Q: An exposed phenylalanine sits in a loop of this target, a response regulator from Reyranella sp., beside a mostly helical site. What meets it?

Target: MPLDLAGLRAFVVEDEALVLMTLEDMLAELGCQVVASARHLEDALRLARHTAADVALLDVNVAGRRIDPVAELIAARGIPIVFVTGYEARSLPQGIARATRVGKPFRAAELARGLREVLAPQVEER

Starting minibinder: SEREYLESMLVLHQIFEEDYLSMVAKVLAAAAGRMSPEVKRELRKLRIKAELPKRKADEYARMLQ

Modelled complex:
């Protein structure tokens, strides 16, 4: 049985409103629940401390600032991370045990694969 | 390069528009011809949402010309 994304609670950080809106709608189509989102680093830090999430989707650059402080806080809570990256080859935050990368441009299927990758060590993978 | 960035943003927003139009098709199929006020509101909302990435994609395409 493939990993079921239904009911998955997601925390999303993305500074561009159109991209955030579409990410939220894509996640909803996959059965996920966006429990919190932020467009600014300060809001993301505040939400990252308390948001009850199963996974975080984090753009590595938020309005020209690095996501690293948010990623470190989320990872310290044991929450896996999908980093969303633009075209530029930027280094990901280091030292994050459960993380993967989804590059722009992406489709819903690529987003779903990234989510499955960080959420489950699949025994059925052959 | 700046051109590769613009191309990636063009494709991303085209994908976004396609996703919203796919959602429109799903709503129409589920309604099976029954156009209740709730279905009409959902279709309008999704079509408006599809217009946003369409406009951004057109903008990126013009930058690439």
């Amino acid at each position: 049985m493939p990993l079921d994304l239904a009911g998955l609670r997601a925390f999303v950080v993305e500074d561009e409103a159109l991209v955030l809106m579409t990410l939220e709608d894509m996640l909803a189509e996959l059965g996920c629940q966006v429990v919190a989102s932020a467009r600014h680093l300060e809001d993301a830090l505040r939400l990252a401390r308390h948001t009850a999430a199963d996974v975080a989707l984090l753009d590595v650059n938020v309005a020209g600032r690095r996501i690293d402080p948010v990623a470190e806080l989320i990872a310290a809570r044991g929450i896996p991370i999908v980093f969303v990256t633009g075209y530029e080859a930027r280094s990901l935050p280091q030292g994050i045990a459960r993380a993967t990368r989804v590059g722009k441009p992406f489709r819903a299927a690529e987003l779903a694969r990234g989510l499955r990758e960080v959420l489950a060590p699949q025994v059925e993978e052959r | 390069s700046e051109r590769e960035y613009l191309e990636s943003m063009l494709v991303l927003h085209q994908i976004f528009e396609e996703d919203y139009l796919s959602m429109v098709a799903k709503v129409l199929a589920a309604a099976a011809g029954r156009m209740s006020p709730e279905v009409k509101r959902e279709l309008r909302k999704l079509r408006i949402k599809a217009e946003l990435p369409k406009r951004k994609a057109d903008e990126y395409a013009r930058m690439l010309q």

A: The binder's first helix lies across that residue, target Phe106, and the neighbouring helix, while its second helix reaches target Leu18, Met21 and Asp25. All structures and effects on binding here are computed, not measured. Each design edits the working design, the best binder so far, and is compared with it.

Q: What do Tyr5Trp and Met9Leu do together?

A: Predicted binding is far weaker. In the first helix, Tyr5 grazes target Tyr87 and Met9 rests against target Lys104. The variant has no reliable placement, so neither the larger ring nor the branched leucine can be singled out.

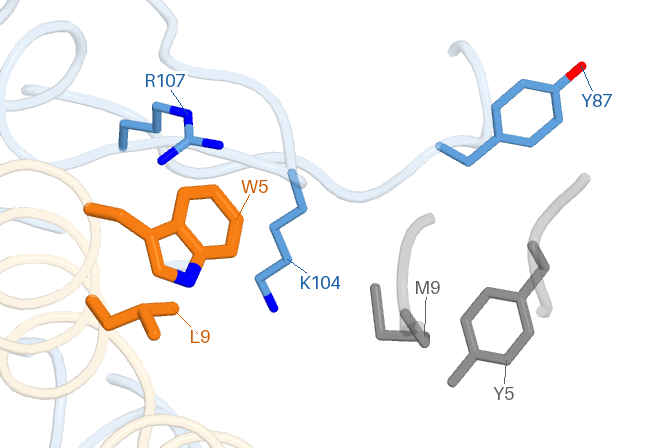
Tyr5Trp and Met9Leu are overlaid on the earlier pose near target Tyr87, Lys104 and Arg107, with old side chains gray, new ones orange and target residues blue. In every panel, a dashed line is a polar contact in that particular model; the discussion ignores those that don't recur across predictions.

Q: And Tyr20Gln?

A: The design ranks far worse, with no dependable pose. Tyr20, also in the first helix, covers target Met21, Thr22 and Asp25 and hydrogen-bonds to that aspartate. Glutamine can form hydrogen bonds, but probably cannot replace the ring's reach and broad surface.

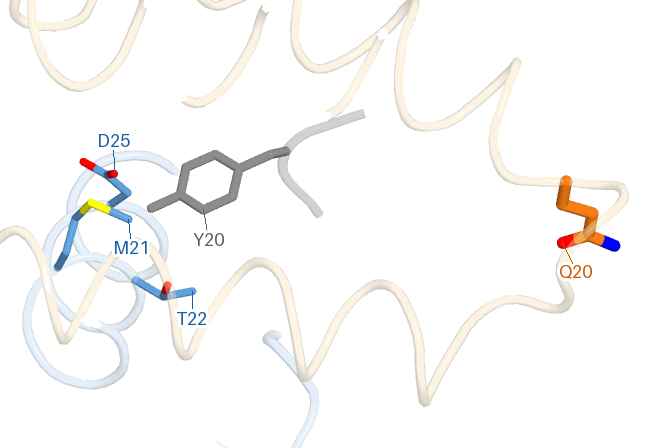
Tyr20Gln is overlaid on the earlier pose beside target Met21, Thr22 and Asp25.

Q: How about Glu4Phe with Met23Glu?

A: This is expected to be a far weaker binder, and its position is uncertain. Glu4 hydrogen-bonds to target Tyr87, while Met23 lies against target Asp25 and Glu29. A new negative charge beside those acids could be repelled, though the phenylalanine may also contribute.

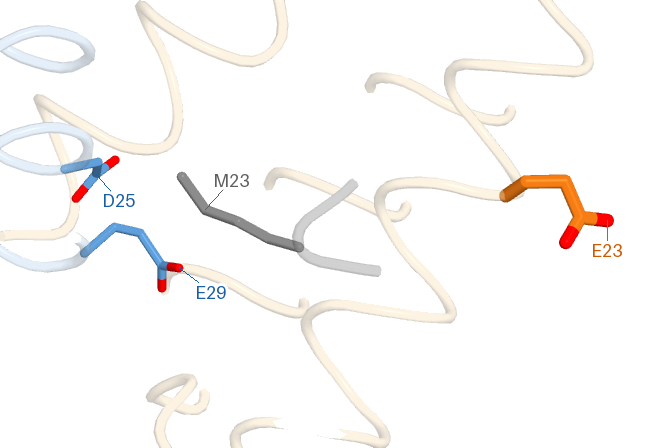
Met23Glu is overlaid on the earlier pose near target Asp25 and Glu29.

Q: What follows from His13Tyr and Ser22Gly?

A: The modelled interaction gets stronger, and both edits enter the working design. His13 touches target Leu18; tyrosine reaches target Val19 too, plausibly because its larger ring covers more nonpolar surface. Binder position 22 has no steady contact either way, and Met9 loses its contact with target Lys104. Tyrosine is the likelier cause, but the edits are not separated.

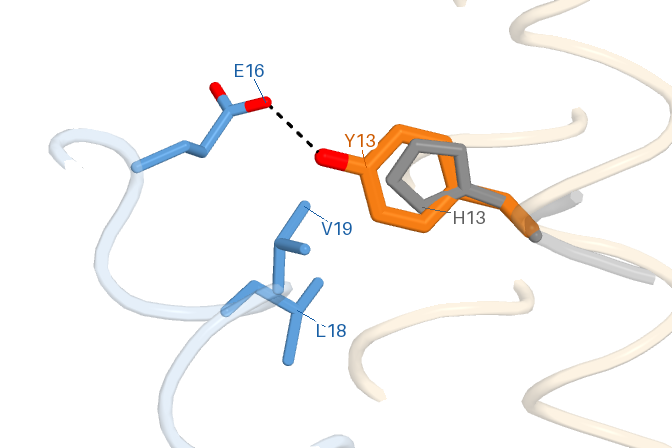
His13Tyr is shown with target Glu16, Leu18 and Val19.

Q: What about Ser8Ile?

A: It is far inferior by the score, and no trustworthy pose emerges. Ser8 only skims target Tyr87, Lys104 and Pro105. A bulky, branched side chain may not fit so close to these loops.

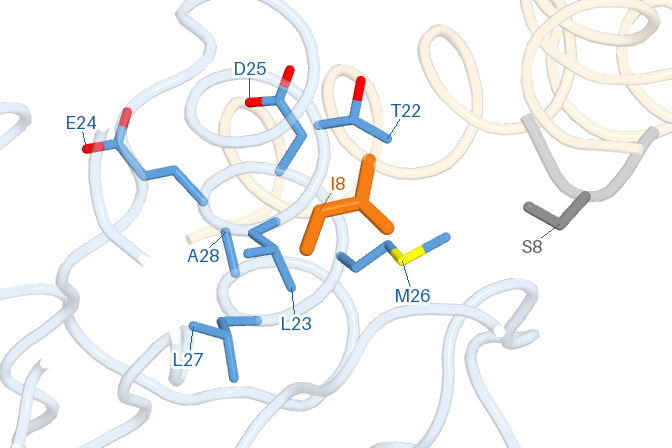
Ser8Ile is overlaid on the earlier pose, with target Thr22 through Ala28 drawn.

Q: And Glu18Arg with Tyr20His?

A: Predicted binding is much weaker, leaving the placement unresolved. Binder Glu18 forms a salt bridge with target Arg107, so arginine would bring like charges together. Histidine also shortens the ring that reaches target Asp25. Either edit could be responsible.

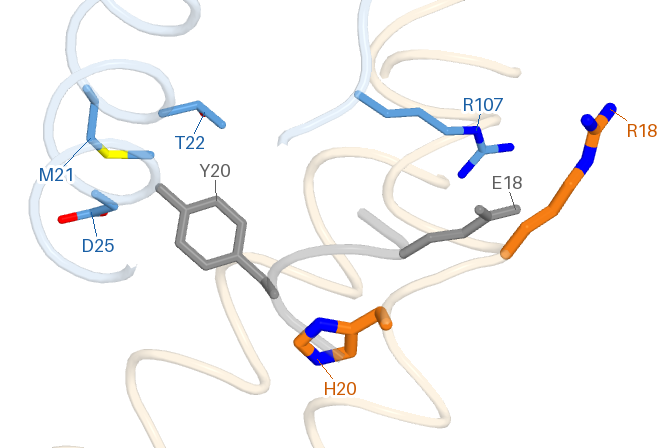
Glu18Arg and Tyr20His are overlaid on the earlier pose with target Met21, Thr22, Asp25 and Arg107.

Q: What does Glu4Ala do?

A: The design ranks about the same and is not kept. Alanine gives up the hydrogen bond to target Tyr87 but still touches it, suggesting that the bond adds little.

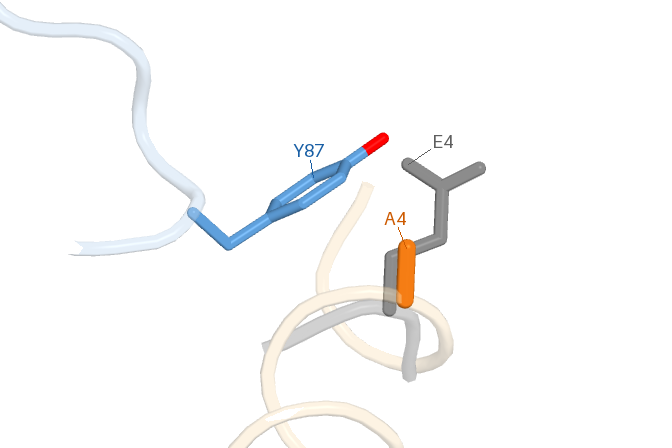
Glu4Ala is shown beside target Tyr87.

Q: And Lys56Gln?

A: The modelled interaction is essentially unchanged, so lysine stays. Both side chains lean on target Leu18 from the second helix, a contact that apparently needs no charge.

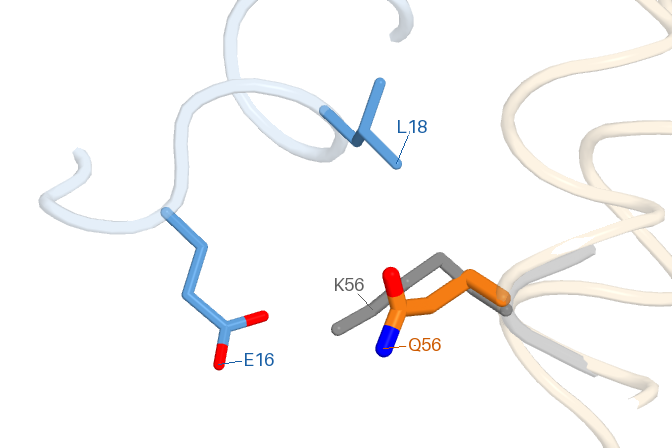
Lys56Gln is shown with target Glu16 and Leu18.

Q: How does Asp19Trp fare?

A: It is expected to be a stronger binder and becomes the working design. In the first helix, Asp19 touches only target Met26, whereas tryptophan spreads across target Asp25, Met26 and Glu29. The broad ring probably suits the methionine, and removing a negative charge near two acids may help too.

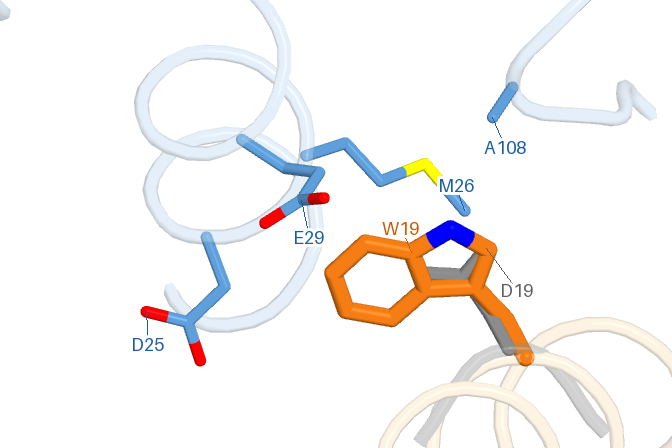
Asp19Trp is shown with target Asp25, Met26, Glu29 and Ala108.

Q: What about Glu4Ala paired with Val27Thr?

A: Predicted binding holds about level, and neither edit is retained. Alanine again keeps contact with target Tyr87 without the hydrogen bond. Binder position 27 has no lasting contact as valine or threonine.

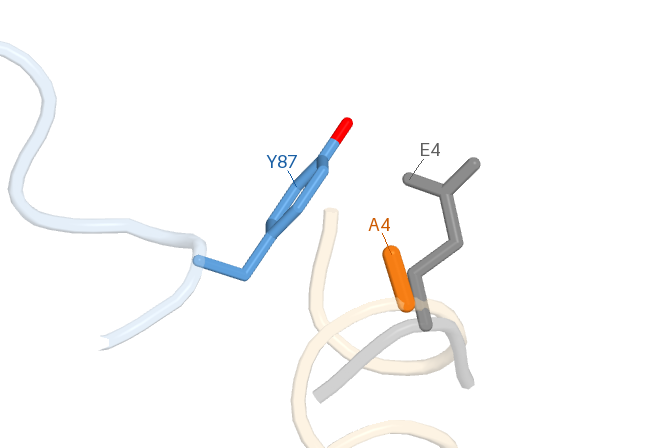
Glu4Ala is shown next to target Tyr87.

Q: And Ser8Val with Phe16Tyr?

A: The pair ranks worse. Valine makes fuller contact than serine with target Tyr87, Lys104 and Pro105. Tyrosine keeps Phe16's contacts with target Val19, Thr22 and Met26 but loses target Phe106, as does binder Leu12. The hydroxyl may disturb this largely nonpolar patch, or valine may shift the helix, which would fit the isoleucine result.

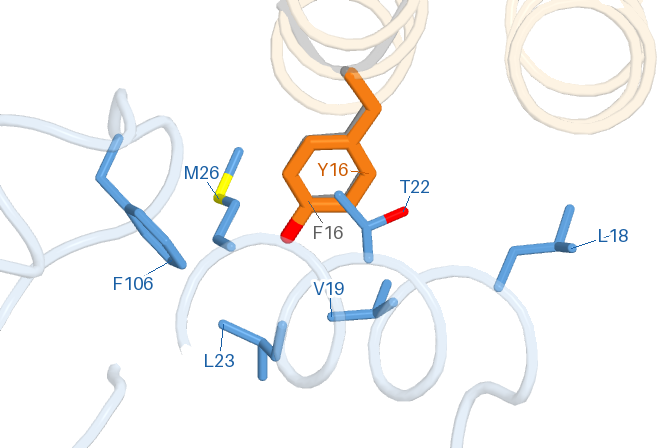
Phe16Tyr is shown among target Leu18, Val19, Thr22, Leu23, Met26 and Phe106.

Q: What happens with Met23Gln?

A: It is comparable by the score, and methionine remains. Met23 now rests only against target Glu29, which glutamine merely brushes. That contact seems to matter little.

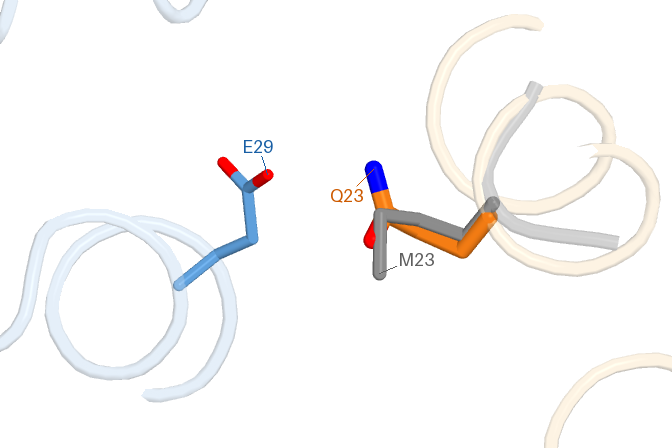
Met23Gln is shown beside target Glu29.

Q: And Glu18Met?

A: Predicted binding hardly moves, so glutamate stays. Methionine loses the salt bridge to target Arg107 and finds no steady replacement. The bridge appears dispensable, perhaps because water competes for both charges.

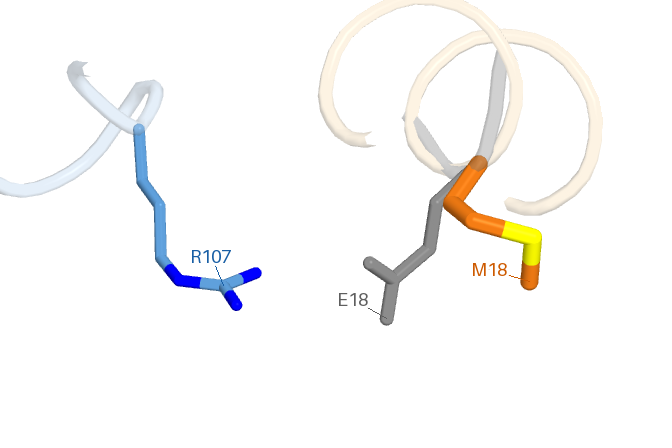
Glu18Met is shown with target Arg107.

Q: How about Glu4Asp?

A: The ranking is much the same, and the edit is dropped. The shorter acid touches target Tyr87 without hydrogen-bonding to it, as alanine does.

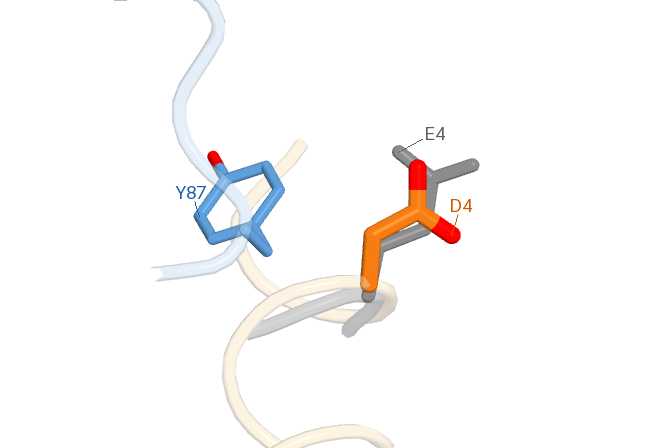
Glu4Asp is shown beside target Tyr87.

Q: What does Glu7Gln change?

A: It is expected to bind about as well, and is not adopted. Neither side chain at this first-helix position steadily meets the target, which may explain why removing the charge matters little.

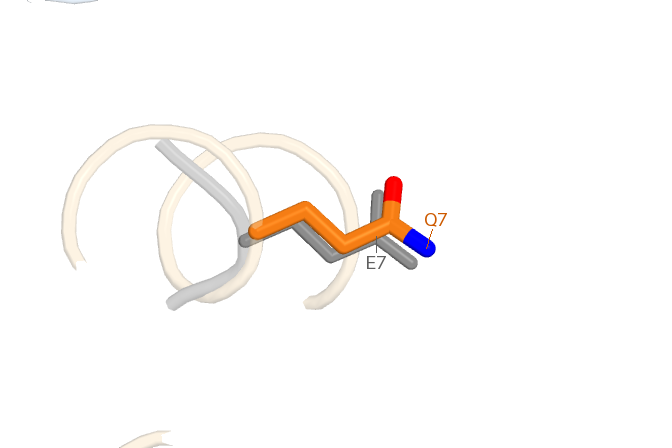
Glu7Gln is shown, with no target residue close enough to draw.

Q: And Glu4Thr with Tyr13Phe?

A: The modelled interaction stays similar, leaving the working design as it is. Threonine touches target Tyr87 without the hydrogen bond. Phenylalanine covers target Leu18 and Val19 as tyrosine does, suggesting that the ring matters more than its hydroxyl.

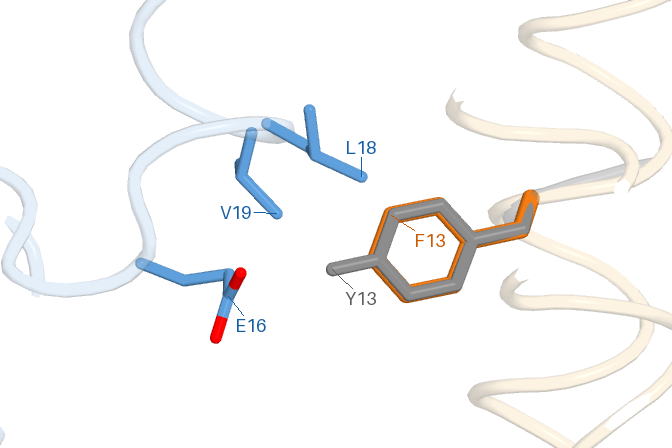
Tyr13Phe is shown with target Glu16, Leu18 and Val19.

Q: Which design is best overall?

A: The one carrying His13Tyr, Asp19Trp and Ser22Gly. Its predicted binding is far stronger than the starting design's, and its interface is modelled with confidence.

Final sequence: SEREYLESMLVLYQIFEEWYLGMVAKVLAAAAGRMSPEVKRELRKLRIKAELPKRKADEYARMLQ

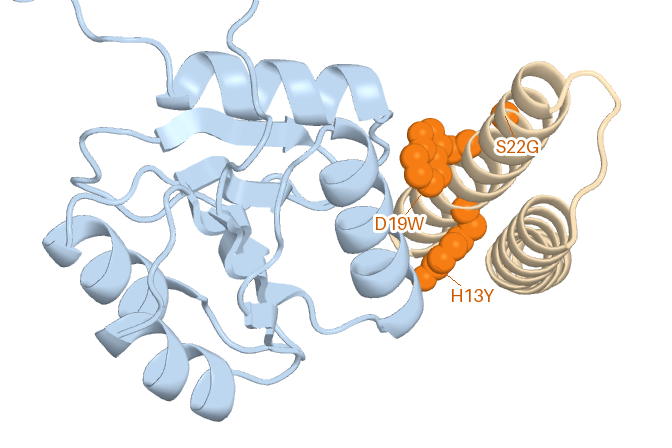
The final complex shows the target in pale blue, the binder in pale orange and side chains that differ from the start as orange spheres.

Q: What does this target want from a binder?

A: The predictions favor aromatic side chains along the first helix: tyrosine or phenylalanine at 13 over target Leu18 and Val19, tryptophan at 19 over target Met26, and tyrosine at 20 reaching target Asp25. They also favor keeping the nonpolar cluster of binder Leu12, Ile15 and Phe16 around target Phe106, with a small serine at 8. Binder Leu52 against target Leu18 and Met21, and the salt bridges from binder Lys26 and Lys49 to target Glu29 and Asp25, persist but are untested.

The hydrogen bond from binder Glu4, the salt bridge from Glu18 and the charge on Lys56 each look optional. The clearest things to avoid are glutamine at binder position 20 and isoleucine at 8. An acid at 23, arginine at 18, histidine at 20, phenylalanine at 4, Tyr5Trp, Met9Leu, Ser8Val and Phe16Tyr are also suspect, though each is disfavored only as part of a pair.